# Substitutions in an antibody Fv modelled against GspB

The target was the bacterial general secretion pathway protein GspB, represented by a sequence that may cover only one domain. The modelled site consisted mainly of strands near the start of this sequence and a long loop toward its end.

Target sequence: MILEVLVYSERASERLVFISGQKYVEGQRVDGKFVLEAITEEGALLSHEGQRLLLSPRLNPYRPAGRAR

Starting heavy-chain and light-chain variable domains: VH: QVQLQQSGPGLVKPSQTLSLTCGISGDSVSRKGQAWNWLRQSPSRGLEWLGRTDAYYSGDNDYAVSMKSRITINPDTSRNQFSLQLNSVTPEDTAVYYCARVNAYIQVRPLEIFDVWGRGTLVTVSS VL: QSVLTQPPSASGTPGQRVTISCSGSSSKTAGDGANWYQQVPGKPPKLLIYYNKIRESGVSDRFSGSKSGTSASLAISGLQSEDEADYYCEAVDDSLGEPVFGGGTKLTVL

Predicted complex (target, then binder):
Amino acid sequence: MILEVLVYSERASERLVFISGQKYVEGQRVDGKFVLEAITEEGALLSHEGQRLLLSPRLNPYRPAGRAR
Amino acid sequence: QVQLQQSGPGLVKPSQTLSLTCGISGDSVSRKGQAWNWLRQSPSRGLEWLGRTDAYYSGDNDYAVSMKSRITINPDTSRNQFSLQLNSVTPEDTAVYYCARVNAYIQVRPLEIFDVWGRGTLVTVSS
Amino acid sequence: QSVLTQPPSASGTPGQRVTISCSGSSSKTAGDGANWYQQVPGKPPKLLIYYNKIRESGVSDRFSGSKSGTSASLAISGLQSEDEADYYCEAVDDSLGEPVFGGGTKLTVL
Repeated sequence: MILEVLVYSERASERLVFISGQKYVEGQRVDGKFVLEAITEEGALLSHEGQRLLLSPRLNPYRPAGRAR
Repeated sequence: QVQLQQSGPGLVKPSQTLSLTCGISGDSVSRKGQAWNWLRQSPSRGLEWLGRTDAYYSGDNDYAVSMKSRITINPDTSRNQFSLQLNSVTPEDTAVYYCARVNAYIQVRPLEIFDVWGRGTLVTVSS
Repeated sequence: QSVLTQPPSASGTPGQRVTISCSGSSSKTAGDGANWYQQVPGKPPKLLIYYNKIRESGVSDRFSGSKSGTSASLAISGLQSEDEADYYCEAVDDSLGEPVFGGGTKLTVL
């Protein structure tokens, strides 16, 4: 699973993610078994059978040259 | 609703410093995750990204490789604005200059998404 | 030598569908995506679409985007006279880590 797009908003109805090419909103199932519990500024919080996973944009670093300073 | 208001002189002599200012309303220059950018547009070179500043992370500026020896972008939190200084200008620096915001709440790595733009300032470099 | 190549012009008549292509000189639009901007003469660029296909708030659903391999495309359906503008794609040059823009496409509505 790859978090491709993270759109956060203070209004929950505007939050969305794209995970492995598919759009999800809070409460929807991902990969048929994870529940998308929350969309946060840090990532997508997924859950399955009491275990939690934070799927973070940090898996795709976005400032390769600028951060070297 | 966020708006960017540009100001600065429209005529600069060769070898002098081009200076522009971008005022921000409806947002803060220091808001976490925001990047504040300068771009320019000319008929010969098209749209070019010049650089950005992130006032929240002090000293976290990033400049285009082609401009880096001549450019400075500074935030001013007290006036809620950010500036462009481009040294040693030539007629090839004649362009419409834009300030623009990258939206902190839309993360699509590695893309830079310029969601709000100033109206542009034509700067002519001529003797 | 633009990193992103667009046709310099495109045209259509009202009601038609027009597409505008954007091709990378490397495979950089393949996994990273592209953004699309509209520029009406005398105005700054306006964000239309980000990450290939996501419409910015307030943008008409007549605008759509797609990506196939290393190319991105903007489509405008139900063409209207107010769509006459310049259109730019934008992506990140992965060798420099910088935003780069295509050369632009001037759309004429006949």

All structures and binding outcomes were computed from models of the complex, and none was measured. Residues were numbered sequentially along each chain. Each variant was made from and compared with the parent sequence, the best design up to that point, and its substitutions were carried forward only where stated.

## Heavy-chain glutamine 107 to arginine and light-chain isoleucine 54 to leucine

Heavy-chain glutamine 107 to arginine in CDR-H3, with light-chain isoleucine 54 to leucine in CDR-L2, was predicted to disfavor binding. The pair added a positive charge and shifted the branch point of a hydrophobic side chain. Neither the starting design nor the variant could be placed reliably on the target, so contacts offered no explanation.

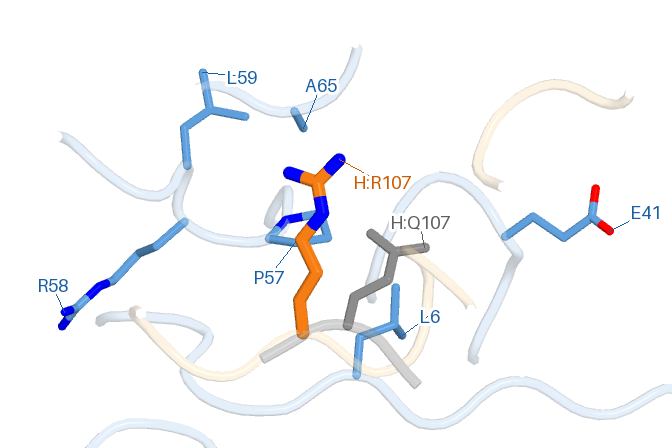
Heavy-chain glutamine 107 to arginine, with the old side chain gray, the new one orange, and target residues including Leu6, Glu41 and Arg58 blue. Here and below, any dashes link polar atoms that lie close in one sampled model; a bond that most other predictions lack is treated as absent in the text.

## Light-chain tyrosine 51 to lysine

Light-chain tyrosine 51 to lysine rendered the modelled binder less sticky toward the target. A flexible, positively charged side chain replaced an aromatic ring in CDR-L2. The ring may have been useful for packing, but the binding geometry was uncertain both before and after.

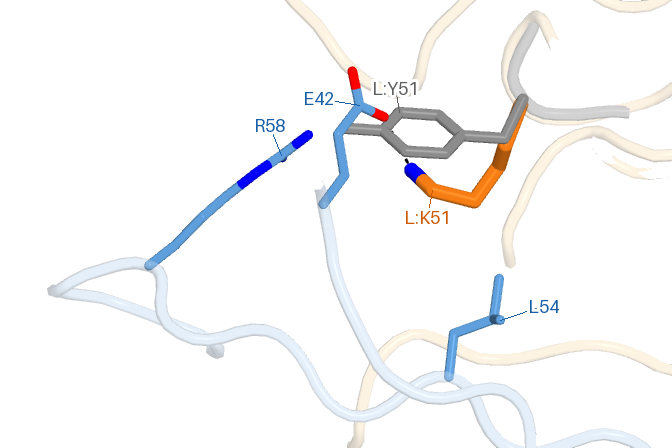
Light-chain tyrosine 51 to lysine near target Glu42, Leu54 and Arg58, with the parent overlaid on the variant's pose.

## Heavy-chain arginine 52 to phenylalanine and isoleucine 106 to glycine

Introduced together, heavy-chain arginine 52 to phenylalanine and isoleucine 106 to glycine were a predicted setback for binding. CDR-H2 exchanged a charge for a ring, while CDR-H3 lost a hydrophobic side chain and gained backbone freedom. Without a dependable complex, the cause remained unknown.

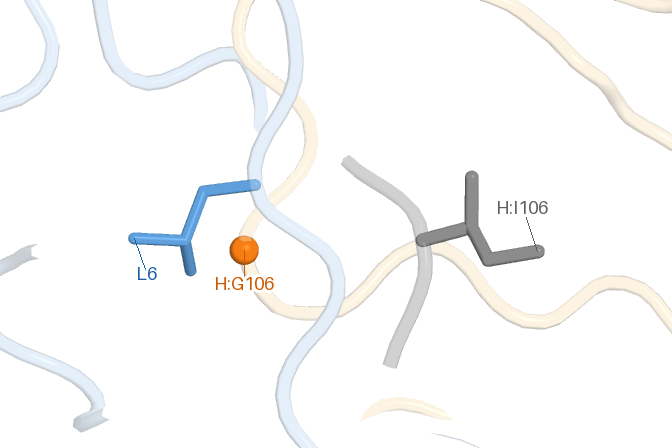
Heavy-chain isoleucine 106 to glycine near target Leu6, with the parent overlaid on the variant's pose.

## Heavy-chain glutamine 107 to valine and light-chain tyrosine 51 to arginine

Within the binding loops, heavy-chain glutamine 107 to valine and light-chain tyrosine 51 to arginine were computed to disfavor binding. No trustworthy orientation emerged. A positive residue had again replaced light-chain Tyr51, although its effect could not be separated from that of the shorter, nonpolar side chain in CDR-H3.

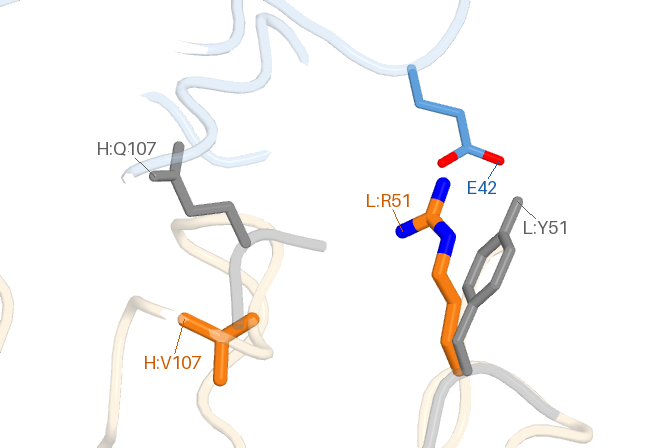
Heavy-chain glutamine 107 to valine and light-chain tyrosine 51 to arginine with target Glu42, the parent overlaid on the variant's pose.

## Heavy-chain valine 108 to tyrosine and arginine 109 to histidine

Heavy-chain valine 108 to tyrosine and arginine 109 to histidine were predicted to make the binder less sticky. They put neighboring rings into CDR-H3 and reduced its positive charge. The interface remained too poorly defined to show why this fared worse.

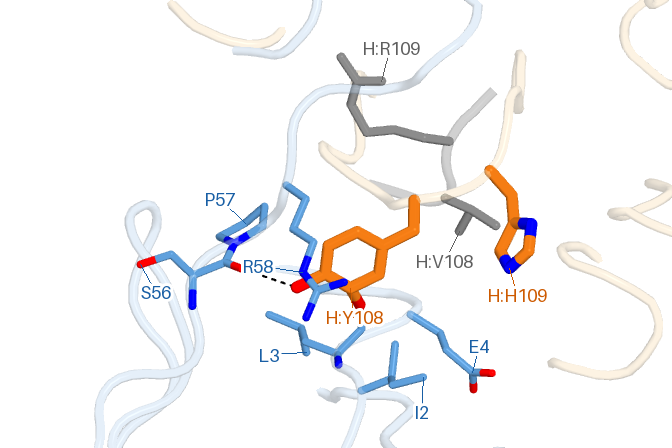
Heavy-chain valine 108 to tyrosine and arginine 109 to histidine near target Leu3, Glu4, Pro57 and Arg58, with the parent overlaid on the variant's pose.

## Heavy-chain asparagine 61 to leucine and isoleucine 106 to phenylalanine

Introduced into the starting design, heavy-chain asparagine 61 to leucine and isoleucine 106 to phenylalanine were a setback for computed binding. CDR-H2 became more hydrophobic and CDR-H3 bulkier, but the binder still had no settled position from which to explain the loss.

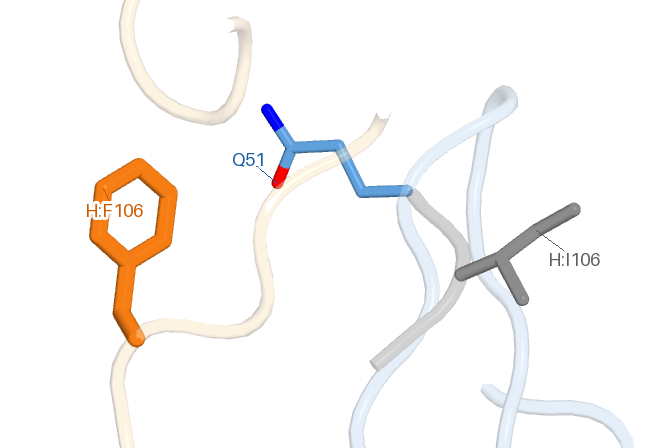
Heavy-chain isoleucine 106 to phenylalanine near target Gln51, with the parent overlaid on the variant's pose.

## Heavy-chain arginine 109 to tyrosine and light-chain valine 92 to isoleucine

Heavy-chain arginine 109 to tyrosine in CDR-H3, with light-chain valine 92 to isoleucine in CDR-L3, strongly favored predicted binding. The binder now adopted a well-defined position, with heavy-chain Tyr109 resting against target Asn60 and light-chain Ile92 against target Tyr62.

An uncharged ring plausibly suited this arginine-rich target loop better than another arginine, while isoleucine offered slightly more hydrophobic surface than valine. Neither substitution could be credited alone. Both were carried forward in the new parent sequence.

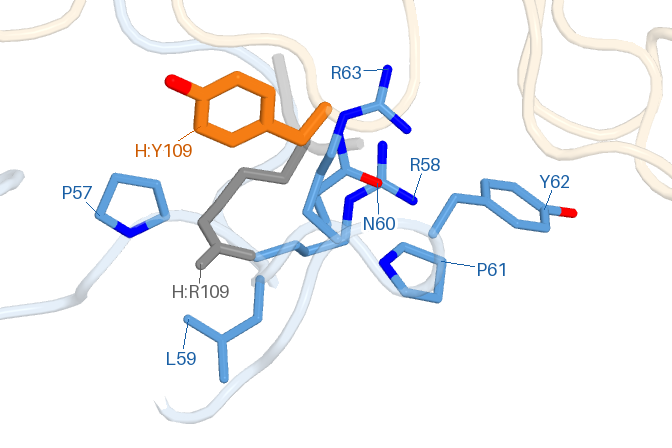
Heavy-chain arginine 109 to tyrosine beside the target loop from Pro57 to Arg63.

## Heavy-chain tyrosine 109 to arginine and light-chain isoleucine 54 to phenylalanine

Heavy-chain tyrosine 109 to arginine and light-chain isoleucine 54 to phenylalanine rendered the modelled binder far less sticky. In the parent sequence, the tyrosine had met target Asn60, and the isoleucine had lain against target Val5 and Phe18. The variant could no longer be placed reliably. Restoring a positive charge near the basic target loop was one likely cause, although the larger phenylalanine may also have fitted poorly.

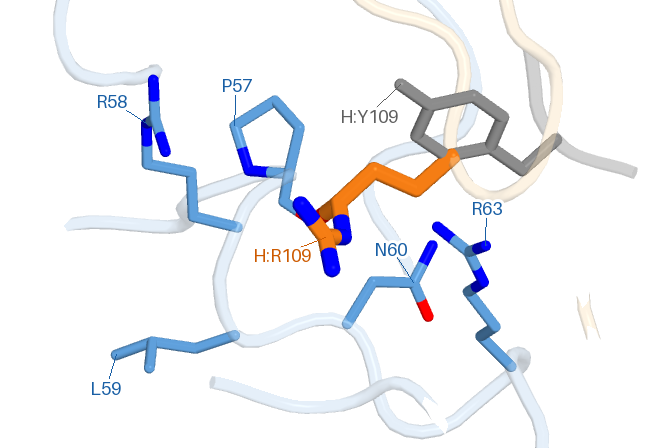
Heavy-chain tyrosine 109 to arginine near target Arg58, Asn60 and Arg63.

## Heavy-chain aspartate 60 to glutamate

Introduced into CDR-H2, heavy-chain aspartate 60 to glutamate was a neutral change for predicted binding. The aspartate had formed a salt bridge with target Arg67, whereas the longer glutamate only grazed that residue. The exact geometry of this pairing therefore seemed to matter little when the negative charge was preserved. The parent sequence kept aspartate.

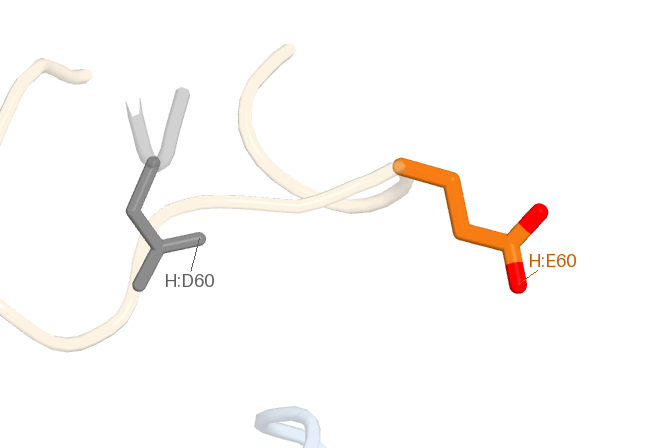
Heavy-chain aspartate 60 to glutamate, with the parent overlaid on the variant's pose and no target residue near enough to draw.

## Heavy-chain serine 58 to phenylalanine and light-chain aspartate 94 to glutamate

Heavy-chain serine 58 to phenylalanine in CDR-H2, with light-chain aspartate 94 to glutamate in CDR-L3, was computed to disfavor binding strongly. The serine had made no persistent contact, and the aspartate had only brushed target Tyr62, yet the variant lost its defined orientation. Both side chains grew, but those sparse contacts did not explain so large a loss.

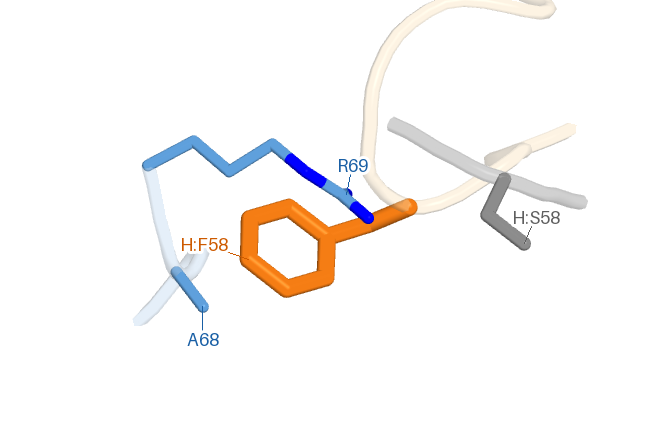
Heavy-chain serine 58 to phenylalanine near target Ala68 and Arg69, with the variant overlaid on the parent's pose.

## Heavy-chain proline 110 to phenylalanine and light-chain lysine 53 to glutamate

Heavy-chain proline 110 to phenylalanine and light-chain lysine 53 to glutamate were predicted to render the binder far stickier. Their own contacts explained little. The CDR-H3 proline had rested on target Tyr62, whereas the phenylalanine found no consistent partner, and the CDR-L2 residue lay against target Phe18 both before and after.

Elsewhere, heavy-chain Ile106 and light-chain Tyr50 closed onto target Val7, and heavy-chain Tyr109 exchanged its contact with target Asn60 for a hydrogen bond to Arg58. Light-chain Tyr51 lost its hydrogen bond and packing with target Glu4. Removing proline may have let CDR-H3 settle differently, and the charge reversal may have suited a target with net positive charge. Both substitutions were carried forward.

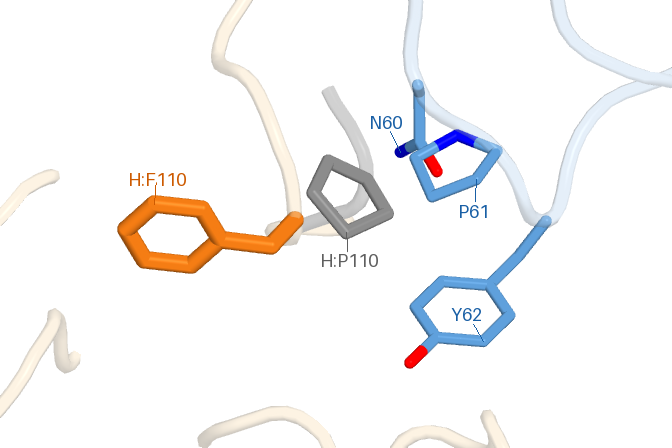
Heavy-chain proline 110 to phenylalanine near target Asn60, Pro61 and Tyr62.

## Heavy-chain tyrosine 109 to arginine and phenylalanine 110 to proline

Introduced together, heavy-chain tyrosine 109 to arginine and phenylalanine 110 to proline were a setback for modelled binding. The tyrosine had made a main-chain hydrogen bond with target Glu4, hydrogen-bonded to Arg58, and lain against Arg58 and Pro61. The arginine touched target Arg58, Leu59 and Asn60 but made neither bond.

The restored proline contacted target Pro61 and Tyr62, and a salt bridge with target Arg63 passed from heavy-chain Glu112 to Asp60. These contacts apparently did not make up for the lost hydrogen bonds, although the two reversions could not be separated.

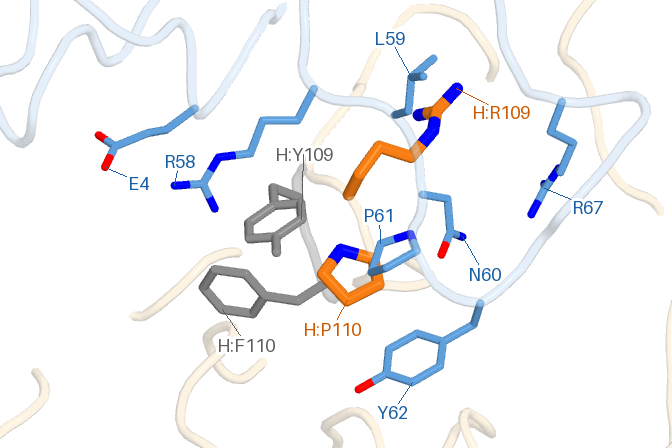
Heavy-chain tyrosine 109 to arginine and phenylalanine 110 to proline near target Glu4 and Arg58 through Tyr62.

## Heavy-chain aspartate 60 to methionine and light-chain isoleucine 54 to leucine

Within the binding region, heavy-chain aspartate 60 to methionine and light-chain isoleucine 54 to leucine disfavored predicted binding. Methionine kept the contact with target Pro64 but could not form the salt bridge to Arg67. Leucine covered target Leu16 and Phe18 as isoleucine had, while nearby light-chain Ser57 lost its hydrogen bond to target Glu14. Either polar loss could have contributed.

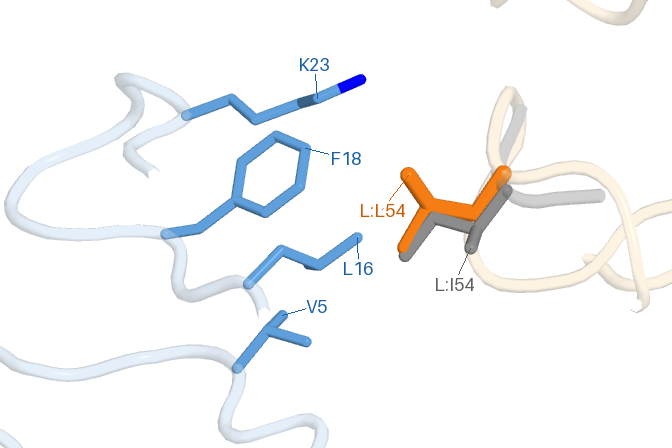
Light-chain isoleucine 54 to leucine near target Val5, Leu16, Phe18 and Lys23.

## Heavy-chain aspartate 60 to glycine and tyrosine 105 to aspartate

Heavy-chain aspartate 60 to glycine and tyrosine 105 to aspartate left the modelled binder far less sticky. The CDR-H3 tyrosine had lain against target Tyr8 and Glu41. Its replacement kept the main-chain hydrogen bond with Tyr8 but lost that packing and put a negative charge beside Glu41, probably causing repulsion.

The glycine gave up the contact with target Pro64 and the salt bridge to Arg67, merely skimming Arg69, and heavy-chain Ile106 left target Val7. New contacts from heavy-chain Tyr56 and Tyr57 to the target's tail evidently did not compensate.

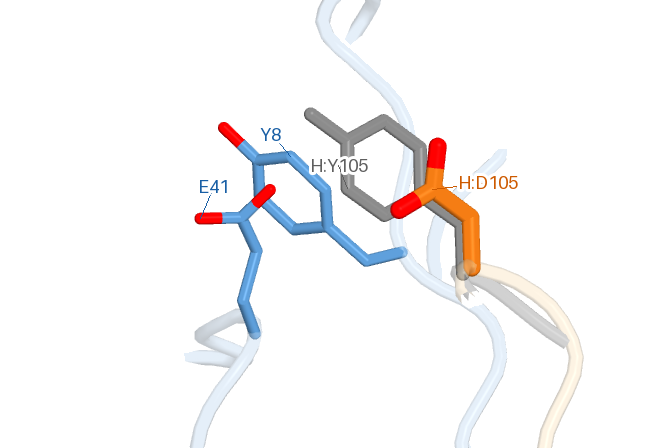
Heavy-chain tyrosine 105 to aspartate beside target Tyr8 and Glu41.

## Heavy-chain glycine 33 to glutamate and tyrosine 109 to phenylalanine

Introduced into the parent sequence, heavy-chain glycine 33 to glutamate and tyrosine 109 to phenylalanine were a predicted setback for binding. The CDR-H1 glycine had hydrogen-bonded through its backbone to target Arg63, whereas glutamate made no lasting contact. Phenylalanine kept the main-chain bond with target Glu4 and touched Glu4, Arg58, Leu59 and Pro61, but the hydrogen bond to Arg58 disappeared along with the hydroxyl. Heavy-chain Gln107 also lost its bond to the backbone of target Glu41. Together, these losses may have outweighed the broader packing.

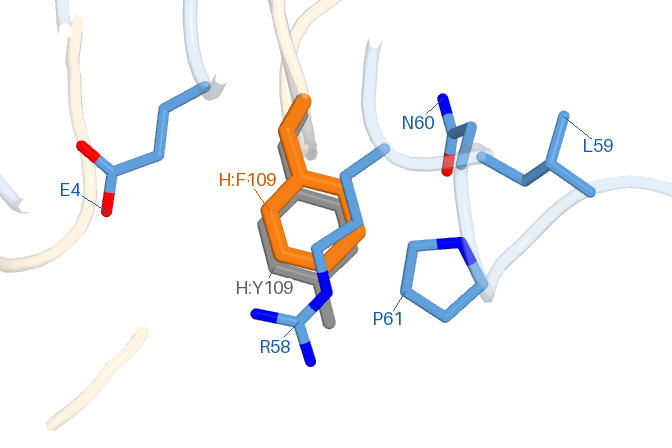
Heavy-chain tyrosine 109 to phenylalanine near target Glu4 and Arg58 through Pro61.

## Light-chain tyrosine 50 to valine

Light-chain tyrosine 50 to valine, in the framework beside CDR-L2, strongly disfavored computed binding. The ring had covered target Val7, which the shorter valine apparently could not reach. Heavy-chain Arg52 also lost its packing against target Arg63, and light-chain Ser57 its hydrogen bond to target Glu14. A new salt bridge between light-chain Glu53 and target Lys23 did not rescue the variant. This single substitution indicated that a framework residue helped support the interface.

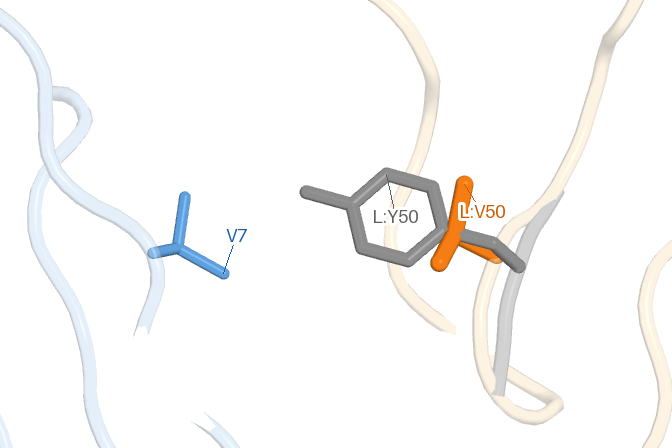
Light-chain tyrosine 50 to valine beside target Val7.

## Heavy-chain glutamine 107 to tryptophan

Heavy-chain glutamine 107 to tryptophan was predicted to render the binder stickier toward the target. Glutamine had lain against target Leu6, paired with its main chain, and hydrogen-bonded to the backbone of Glu41. Tryptophan preserved the pairing, spread across target Leu3 through Leu6, Pro57 and Arg58, and bonded instead to the backbone of Arg58.

Heavy-chain Tyr109 meanwhile traded its hydrogen bond to target Arg58 for contact with Asn60. The large indole ring probably helped by bridging the target's strand and loop while still offering a hydrogen-bond donor. The substitution was carried forward.

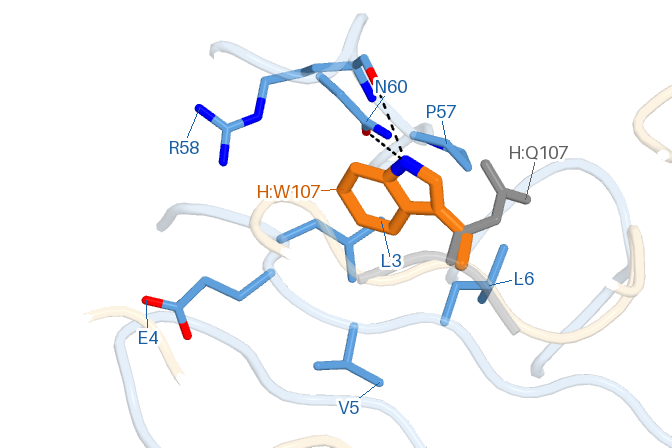
Heavy-chain glutamine 107 to tryptophan among target Leu3 through Leu6, Pro57 and Arg58.

## Heavy-chain glutamate 112 to lysine

Introduced into CDR-H3, heavy-chain glutamate 112 to lysine was a large setback for predicted binding. Glutamate had only lightly touched target Asn60, and lysine found no stable partner. The binder shifted, heavy-chain Trp107 lost its packing and hydrogen bond with target Arg58, and heavy-chain Arg52 moved away from target Arg63. The glutamate had paired with Arg63 in an earlier parent sequence, so reversing its charge plausibly repelled the basic loop.

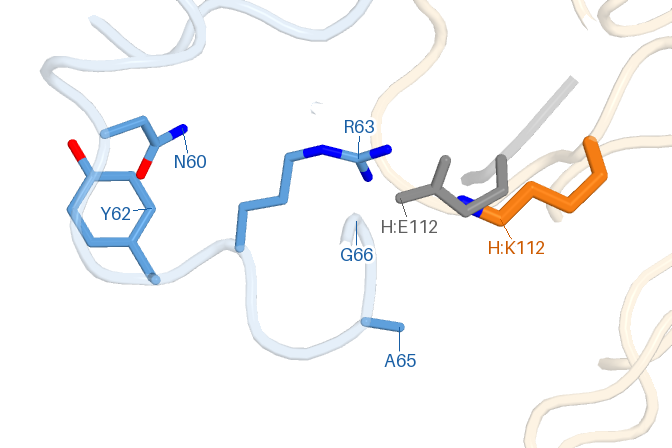
Heavy-chain glutamate 112 to lysine near target Asn60, Tyr62 and Arg63.

## The final design

The best design was the variant that introduced heavy-chain Trp107. It also carried heavy-chain Tyr109 and Phe110 and light-chain Glu53 and Ile92. Its predicted binding was far better than that of the starting design, and its interface was modelled with confidence.

Final sequence: VH: QVQLQQSGPGLVKPSQTLSLTCGISGDSVSRKGQAWNWLRQSPSRGLEWLGRTDAYYSGDNDYAVSMKSRITINPDTSRNQFSLQLNSVTPEDTAVYYCARVNAYIWVYFLEIFDVWGRGTLVTVSS VL: QSVLTQPPSASGTPGQRVTISCSGSSSKTAGDGANWYQQVPGKPPKLLIYYNEIRESGVSDRFSGSKSGTSASLAISGLQSEDEADYYCEAIDDSLGEPVFGGGTKLTVL

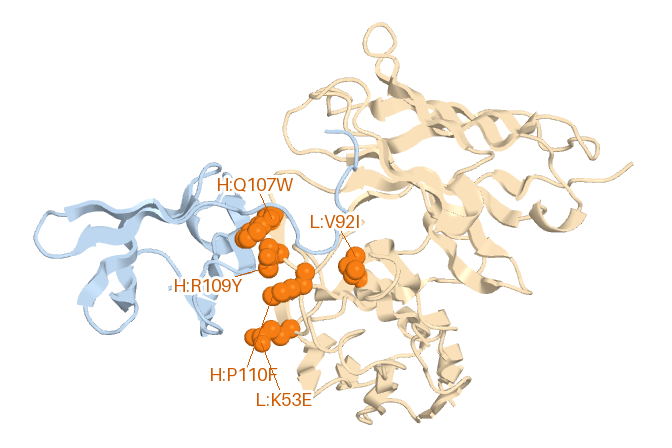
The final complex, with the target pale blue, the binder pale orange, and side chains that differ from the start as orange spheres.

## What the predictions favored against GspB

The predictions favored a CDR-H3 running along the target's first strand, with main-chain hydrogen bonds from heavy-chain positions 105, 107 and 109 to target Tyr8, Leu6 and Glu4. Aromatic side chains suited all three: tyrosine at 105 beside target Glu41, tryptophan at 107 between strand and loop, and tyrosine at 109 along target Arg58 through Pro61. Between them, hydrophobic heavy-chain Ile106 and Val108 met target Val7 and Val5.

On the light chain, the models favored Tyr50 over target Val7, with Tyr51 and Ile54 covering the hydrophobic patch of target Val5, Leu16 and Phe18. Light-chain Glu53 on target Phe18, light-chain Ile92 on target Tyr62 and heavy-chain Phe110 on target Pro61 also featured in the final interface, but each arrived in a pair and its own contribution remained uncertain.

The clearest things to avoid, each shown by a single substitution, were shrinking light-chain Tyr50 to valine and reversing the charge of heavy-chain Glu112. Predicted binding also fell with a positive residue at light-chain position 51, and in paired variants that placed arginine at heavy-chain 109, placed aspartate at heavy-chain 105 or removed the acid at heavy-chain 60. Overall, the predictions favored aromatic and hydrophobic cover for the strands, without added positive charge facing the arginine-rich loop.